Biochemist: The target is a UBX domain-containing protein from Haemonchus placei, and the binder is an 87-residue minibinder.

Target sequence: MCISRRGGLIFFICFFKEARKAKASGLPPPEASAPTQASSSPAPKTEYKEAMIQVRLPSGQAVRQSFGASEPLSAVRLWLEINHSDGTPFSLLMPFPRKLMTDEDYDKPLKELGLVPSANFVMTR

Starting design: SNRNHWRILIRIFKNIAKIAGRFRRAMRRFKRRFKRNAGESEESVREAAKELRRILKEMLKKSGKSSARPLRRNYKYLEKILKKMNQ

Structure prediction before any mutation:
Amino acid sequence: MCISRRGGLIFFICFFKEARKAKASGLPPPEASAPTQASSSPAPKTEYKEAMIQVRLPSGQAVRQSFGASEPLSAVRLWLEINHSDGTPFSLLMPFPRKLMTDEDYDKPLKELGLVPSANFVMTR
Amino acid sequence: SNRNHWRILIRIFKNIAKIAGRFRRAMRRFKRRFKRNAGESEESVREAAKELRRILKEMLKKSGKSSARPLRRNYKYLEKILKKMNQ
């Protein structure tokens, strides 16, 4: 956890926190602000290059599509917009752990979001 | 609706721009050429879709295996959009 008011062009000194690491600190680590890949430790030789994404539609139907691990979540959203949406606004909910995906998440690769090798979503309106 | 198609087209653009590689200049030219359209007419959206399809086709000719699948997917999306706009 860290104090920061730099978001709105207003500068504020975090005087109580020596760890100036952009609040990465007290909080859970900063949002993968660095491309910190799994290269930080020797992984097994098996690496997943694709993610199988399943989405439950409002109708109750589940649809599935494979994506590259480095593709952004926005690619999943595009797939739904083209093939499984009538143009009505919708959101993607990860049911476990429960998280409603935000605009910030859509720019991140699937592997960074922990969606590899597979993930499930619910399309909500 | 041309507004809905324009929104989808912009998402396609943003997604393939991330893997543009040597085509970054072509993608910047696309952005400059069409940023004033804002998807205000069906003709302008159709023209943008055709140009993006042309760029994507060139990218596919030169892509490696790891980039080809997302490019093919987006190419099919552009074809689908253009087909709908002719209805």
């Amino acid at each position: 956890m860290c104090i920061s008011r730099r978001g709105g062009l207003i500068f504020f000194i975090c005087f109580f926190k020596e760890a100036r690491k952009a609040k990465a600190s007290g909080l859970p680590p900063p949002e993968a602000s660095a491309p910190t890949q799994a290269s930080s430790s020797p992984a097994p030789k098996t690496e997943y290059k694709e993610a199988m994404i399943q989405v439950r539609l409002p109708s109750g139907q589940a649809v599935r599509q494979s994506f590259g691990a480095s593709e952004p979540l926005s690619a999943v959203r595009l797939w739904l917009e083209i093939n499984h949406s009538d143009g009505t606004p919708f959101s993607l909910l990860m049911p476990f752990p429960r998280k409603l995906m935000t605009d910030e998440d859509y720019d991140k690769p699937l592997k960074e979001l922990g969606l590899v090798p597979s993930a499930n979503f619910v399309m909500t309106r | 609706s041309n507004r809905n198609h324009w929104r989808i087209l912009i998402r396609i653009f943003k997604n393939i721009a991330k893997i543009a590689g040597r085509f970054r200049r072509a993608m910047r030219r696309f952005k400059r050429r069409f940023k004033r359209n804002a998807g205000e007419s069906e003709e302008s959206v159709r023209e943008a879709a055709k140009e993006l399809r042309r760029i994507l086709k060139e990218m596919l000719k030169k892509s490696g295996k790891s980039s080809a699948r997302p490019l093919r997917r987006n190419y099919k999306y552009l074809e689908k959009i253009l087909k709908k706009m002719n209805q």

How does this design sit on the target?

Structural biologist: The structures are predictions, and every change in binding is computed from them rather than measured. Binder helices 1 and 4 lie against a target helix. On helix 1, I8 and I12 touch target I82 and L78 respectively, R11 and N15 hydrogen-bond to target S74, and R11 and K18 form salt bridges with target E81 and D107 respectively. On helix 4, Y77 rests against target L78, W79 and I82, while R69 pairs with target E50 and R73 with target E71.

Biochemist: Call the best design so far the parent sequence. What happens when the binder takes K18R, S66E and P70I?

Structural biologist: These replacements are predicted to be beneficial, and all three enter the parent sequence. Position 18 trades its salt bridge with target D107 for contact with target P72. I70 touches target E71, as the proline did, and position 66 still has no steady partner. Removing a proline may stabilize helix 4, but the contacts offer no clear explanation.

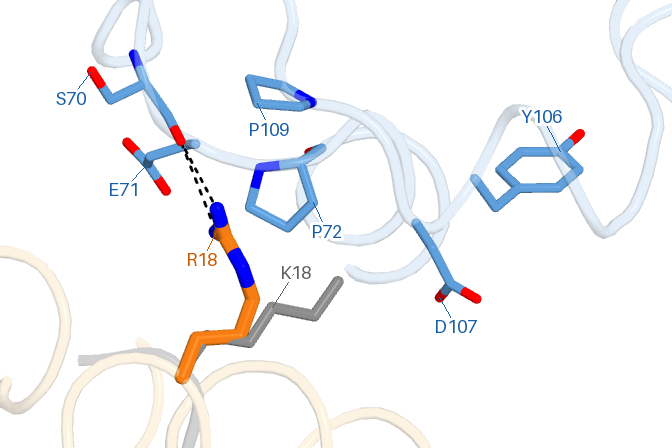
K18R near target P72 and D107, with the old side chain gray, the new one orange and target residues blue. Only one of the repeated predictions is pictured each time, with dashes for its possible hydrogen bonds; the discussion ignores those that don't recur across predictions.

Biochemist: What about I8A, R69K and K84R?

Structural biologist: That candidate is predicted to be strongly deleterious. I8 lies against target I82, whereas alanine only grazes target L78 and E81. K69 keeps the salt bridge with target E50, and R84 gains a hydrogen bond to the backbone of target I82. Lost hydrophobic bulk at position 8 is the likeliest cause, though it isn't isolated.

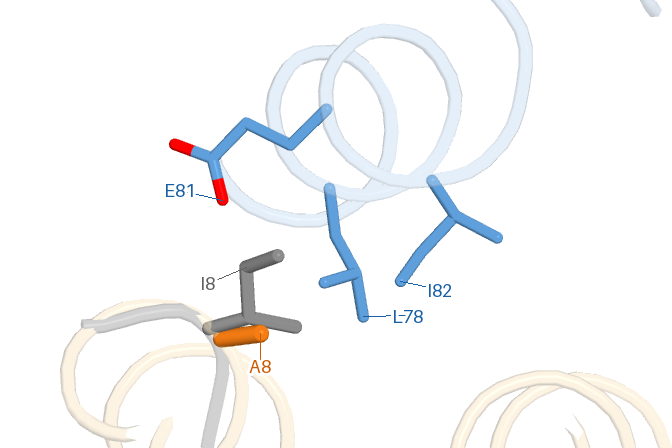
I8A beside target L78, E81 and I82, with the old binder laid onto the new pose.

Biochemist: And R11F, N15Q and R18L, all on helix 1?

Structural biologist: Together they are predicted to be highly deleterious. Phenylalanine at 11 still touches target R77, L78 and E81, but cannot form the salt bridge with that glutamate. Q15 keeps the hydrogen bond to target S74, L18 stays against target P72, and the binder shifts. Removing two arginines may suit this acidic surface poorly.

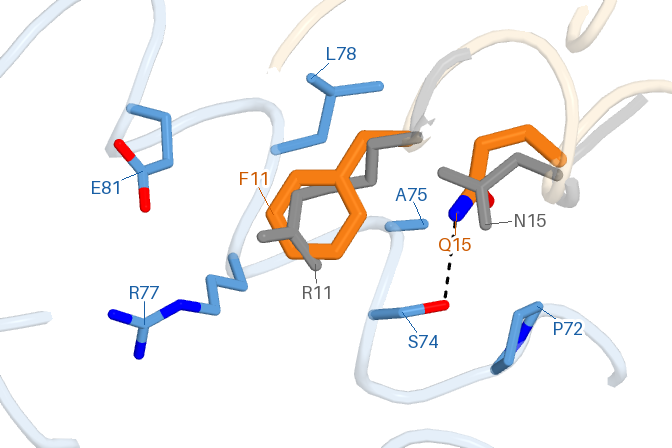
R11F and N15Q near target S74, R77, L78 and E81, with the old binder laid onto the new pose.

Biochemist: How do N4H, R69Q and K80Q fare?

Structural biologist: They are predicted to be beneficial and are carried forward. Where N4 only brushes target G87, histidine rests against target G87 and E81 and hydrogen-bonds to the latter's backbone. Q69 gives up the salt bridge with target E50 and touches target E71. Q80 loses the hydrogen bond to target N83 but stays on target I82.

The binder also moves, bringing I8 onto target L78 and E81 and letting R73 bond to the backbone of target S66. Better overall seating may outweigh the lost polar contacts.

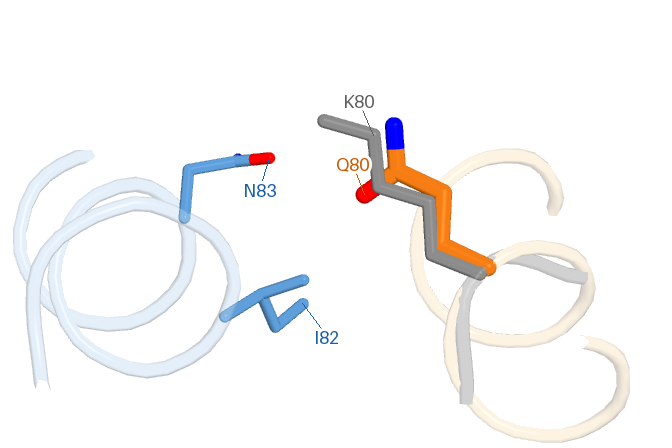
K80Q beside target I82 and N83, with the old binder laid onto the new pose.

Biochemist: What do R18F, E66Q and R73Y do?

Structural biologist: The effect is predicted to be strongly deleterious, and the binder cannot be placed reliably. In the parent sequence, R18 now pairs with target D107, R73 pairs with target E71 and lies against target F67, and E66 skims target S70. Neutral aromatic rings cannot replace those salt bridges, which is a plausible cause.

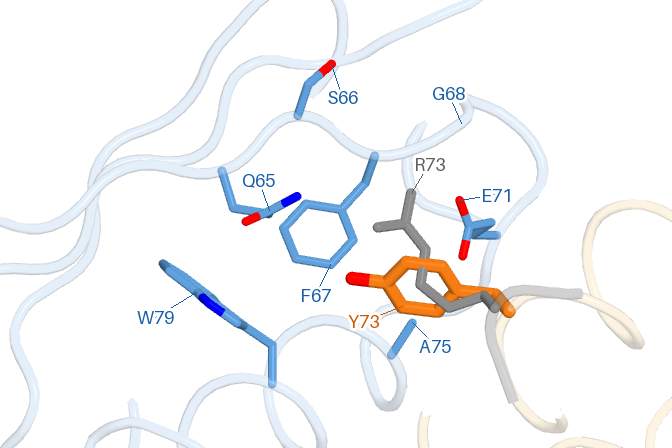
R73Y with target S66, F67 and E71.

Biochemist: Suppose the replacements are K14R, Y77F and K83R.

Structural biologist: That combination is predicted to be neutral, so the parent sequence stands. Either lysine or arginine at 14 pairs with target D107, and position 83 has no lasting contact. Phenylalanine at 77 loses tyrosine's hydrogen bond to the backbone of target A75 but still packs against target A75, L78, W79 and I82, suggesting that the hydroxyl is dispensable.

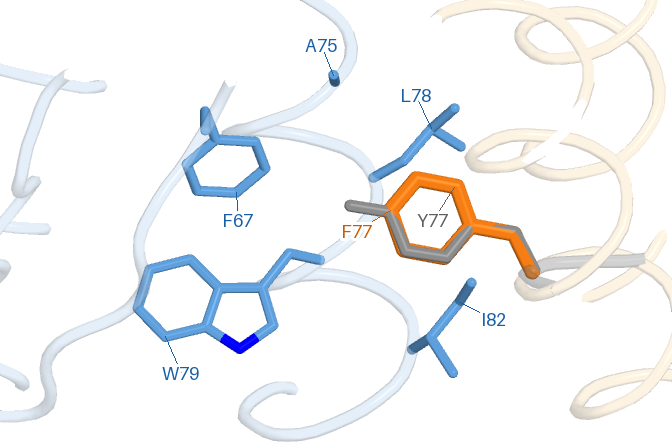
Y77F among target A75, L78, W79 and I82.

Biochemist: And K14D, Q69I and Y77L?

Structural biologist: This candidate is predicted to be severely deleterious, with no trustworthy placement to inspect. Aspartate at 14 might repel target D107, the lysine's partner, and leucine may fit the space beside target W79 less well than a ring. Position 69 also loses its polar group beside target E71. These effects cannot be separated.

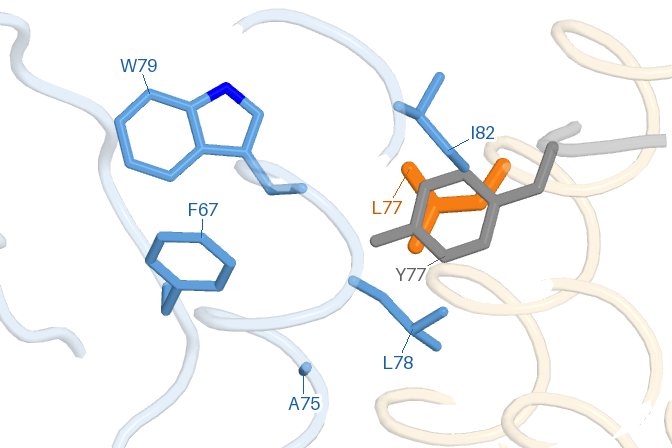
Y77L with target F67, A75, L78, W79 and I82.

Biochemist: What comes of I19V, E66D and Y77F?

Structural biologist: They are predicted to be neutral and are not kept. Position 19 has no steady target contact either way, the shorter D66 loses only a glancing touch on target S70, and F77 again preserves the ring's packing.

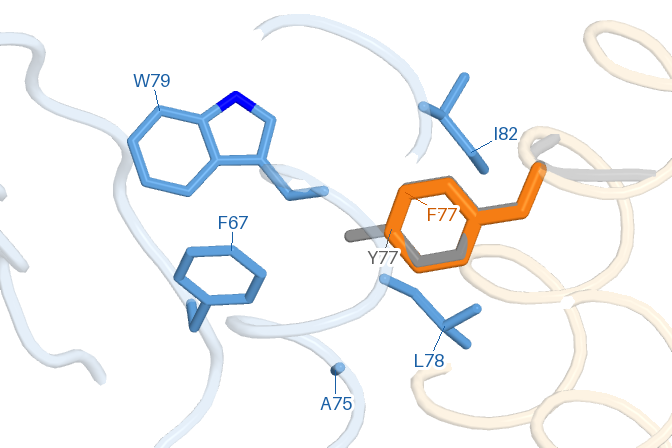
Y77F beside target A75, L78, W79 and I82.

Biochemist: How about N15G, R18H and E66V?

Structural biologist: Those are predicted to be strongly deleterious. G15 loses the hydrogen bond to target S74, and H18 loses the salt bridge with target D107, while V66 still just grazes target S70. The binder shifts and I8 leaves target L78. Helix 1 seems to lose its polar anchors, and glycine may also loosen the helix itself.

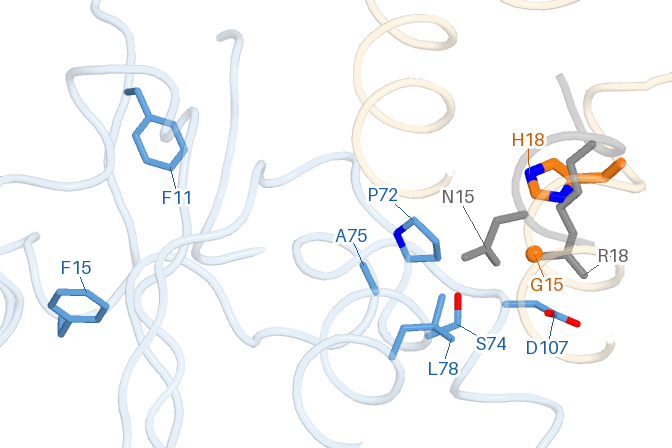
R18H and N15G near target P72, S74 and D107.

Biochemist: What is the result for F13I, I19V and I70F?

Structural biologist: The set is predicted to be highly deleterious, leaving the binding arrangement uncertain. In the parent sequence, I70 fits against target E71 and P72, where phenylalanine may be too bulky. Neither F13 nor I19 steadily touches the target, though F13I could disturb the binder's fold. I19V is less suspect, since it also appears in a neutral candidate.

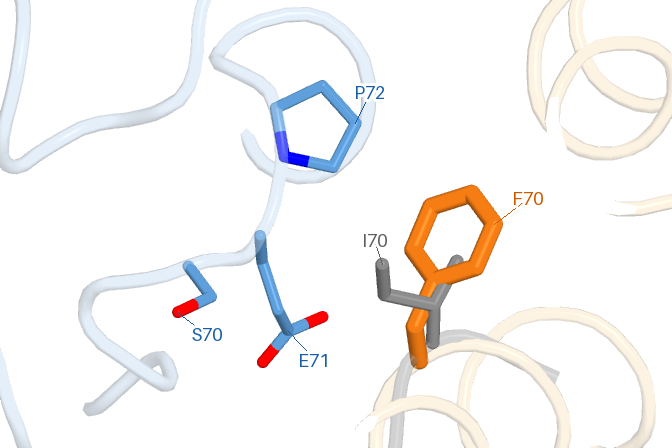
I70F near target S70, E71 and P72, with the variant laid onto the earlier design's pose.

Biochemist: And Q69S, Y77F and K84Y?

Structural biologist: They too are predicted to be strongly deleterious. S69 no longer reaches target E71, and Y84 leans on target I82 without the lysine's hydrogen bond to its backbone. F77 packs as before and is tolerated in other candidates, so suspicion falls on positions 69 and 84.

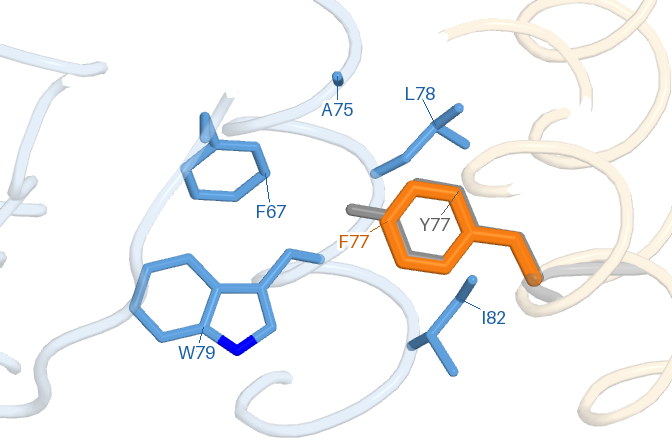
Y77F with target F67, A75, L78, W79 and I82.

Biochemist: What about K14R, Q69K and Y77M?

Structural biologist: This trio is predicted to be severely deleterious. Methionine still touches target L78, W79 and I82 but loses both the packing and the hydrogen bond at target A75. Here R14 loses the salt bridge with target D107, and K69 has no steady partner. A flexible chain may be a poor substitute for the ring, although all three positions lose something.

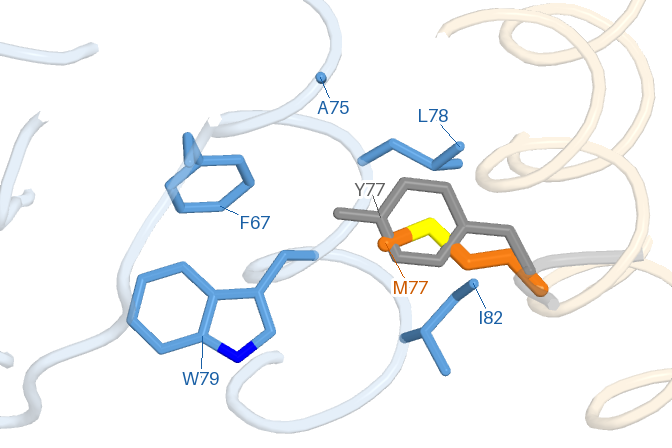
Y77M among target A75, L78, W79 and I82.

Biochemist: How does a candidate with K14R, K31R and Y77F compare?

Structural biologist: It is predicted to be neutral, leaving the parent sequence unchanged. R14 keeps the salt bridge with target D107, position 31 on helix 2 does not engage the target, and F77 retains tyrosine's packing. Charge and ring shape are conserved, which probably explains the result.

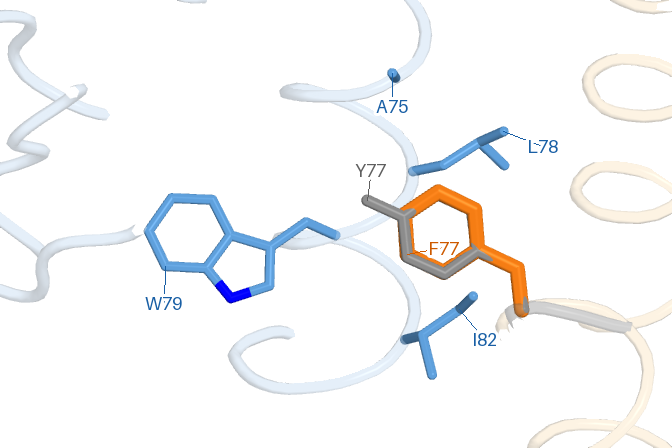
Y77F near target A75, L78, W79 and I82, with the old binder laid onto the new pose.

Biochemist: And H4R, I19V and Y77F?

Structural biologist: These are also predicted to be neutral and are not adopted. Arginine at 4 keeps histidine's hydrogen bond to the backbone of target E81 and adds one to that of target S85. V19 stays out of contact, and F77 packs as usual. Either hydrogen-bond donor appears to serve at position 4.

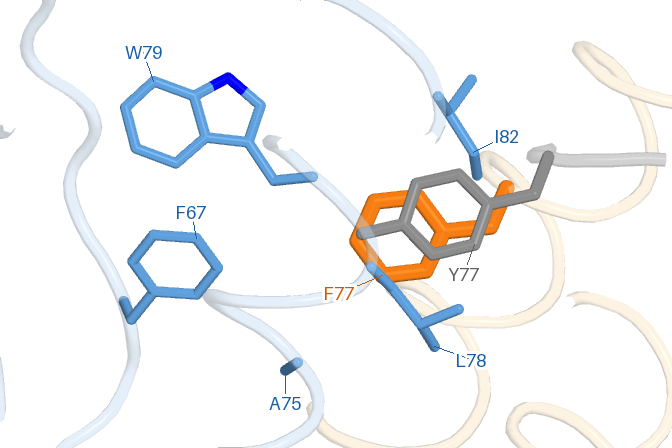
Y77F alongside target A75, L78, W79 and I82.

Biochemist: What happens with L56A, G64D and Y77F?

Structural biologist: The candidate is predicted to be beneficial and becomes the parent sequence. Neither position 56, on helix 3, nor position 64, in a loop, steadily touches the target before or after. F77 keeps the ring's packing. Elsewhere, E66 gains a hydrogen bond to target S70, R11 settles against target E81, and K84 loses its bond to the backbone of target I82.

Those gains, like Y77F, also occur in neutral candidates, so the contacts don't explain the improvement. L56A or G64D may act through the binder's own shape.

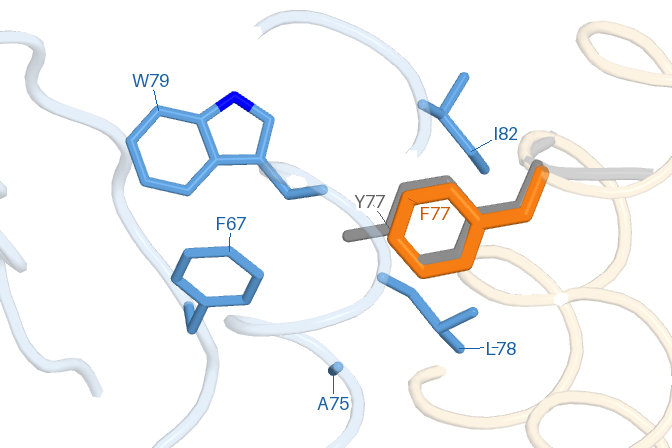
Y77F with target F67, A75, L78, W79 and I82.

Biochemist: What about E66N, I70T and F77Y?

Structural biologist: That set is predicted to be strongly deleterious. N66 loses the hydrogen bond to target S70, and T70 exchanges packing on target E71 for a hydrogen bond. The restored tyrosine touches target L78 and I82 but misses target A75 and W79. Since tyrosine fits well in earlier designs, the replacements at 66 and 70 may be unseating helix 4.

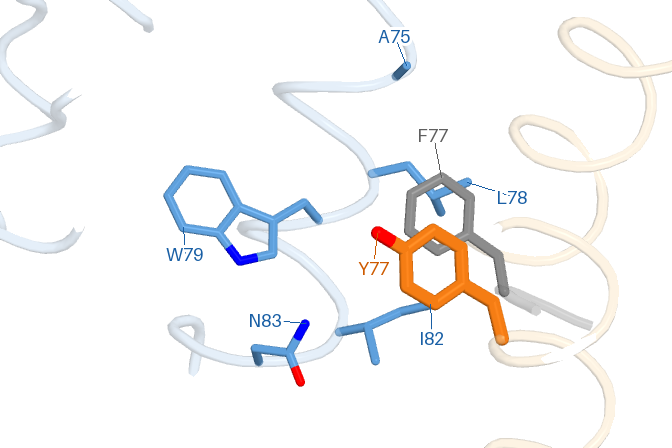
F77Y near target A75, L78, W79, I82 and N83.

Biochemist: And R7H, N15D and F77L?

Structural biologist: They are predicted to be highly deleterious, and no dependable pose emerges. In the parent sequence, R7 only skims target G87, but N15 bonds to target S74 and F77 covers the hydrophobic patch. Aspartate brings negative charge toward an acidic surface and leucine removes the ring, so either could be responsible.

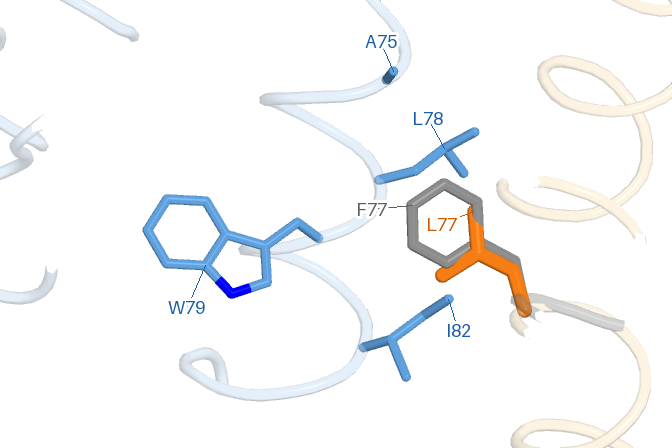
F77L near target A75, L78, W79 and I82, with the variant laid onto the earlier design's pose.

Biochemist: Which design comes out best overall?

Structural biologist: The one carrying N4H, K18R, L56A, G64D, S66E, R69Q, P70I, Y77F and K80Q. Together these are predicted to be strongly beneficial relative to the start, and the interface is modelled with confidence.

Final design: SNRHHWRILIRIFKNIARIAGRFRRAMRRFKRRFKRNAGESEESVREAAKELRRIAKEMLKKSDKESAQILRRNYKFLEQILKKMNQ

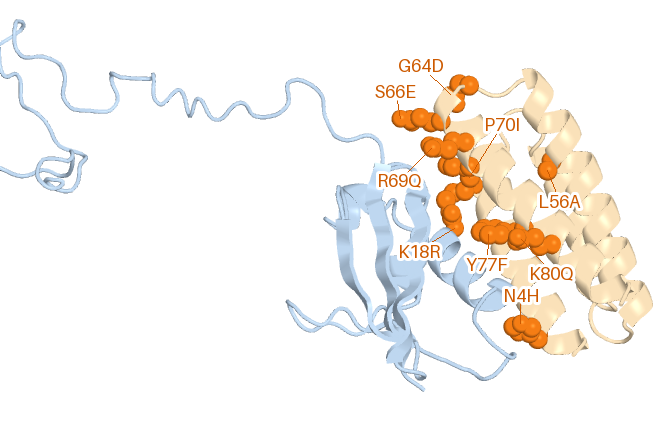
The whole final complex, with the target pale blue, the binder pale orange and side chains that differ from the start as orange spheres.

Biochemist: So what does this target want from a binder?

Structural biologist: The predictions favor a hydrophobic center over target A75, L78, W79 and I82, supplied by an aromatic ring at binder position 77 and isoleucines at 8, 12 and 81. Around it, they favor arginines at 11, 18 and 73, pairing with target E81, D107 and E71 respectively. The rim is completed by a donor at 4 for the backbone of target E81, a neutral amide at 15 for target S74, and Q69 and I70 against target E71. E66 can add a hydrogen bond to target S70.

They disfavor shrinking I8, putting leucine or methionine at 77, stripping charge from those arginines, placing aspartate at 14 or 15 or glycine at 15, and exchanging I70 for phenylalanine or threonine. Because the replacements come in groups, each of these preferences remains an inference.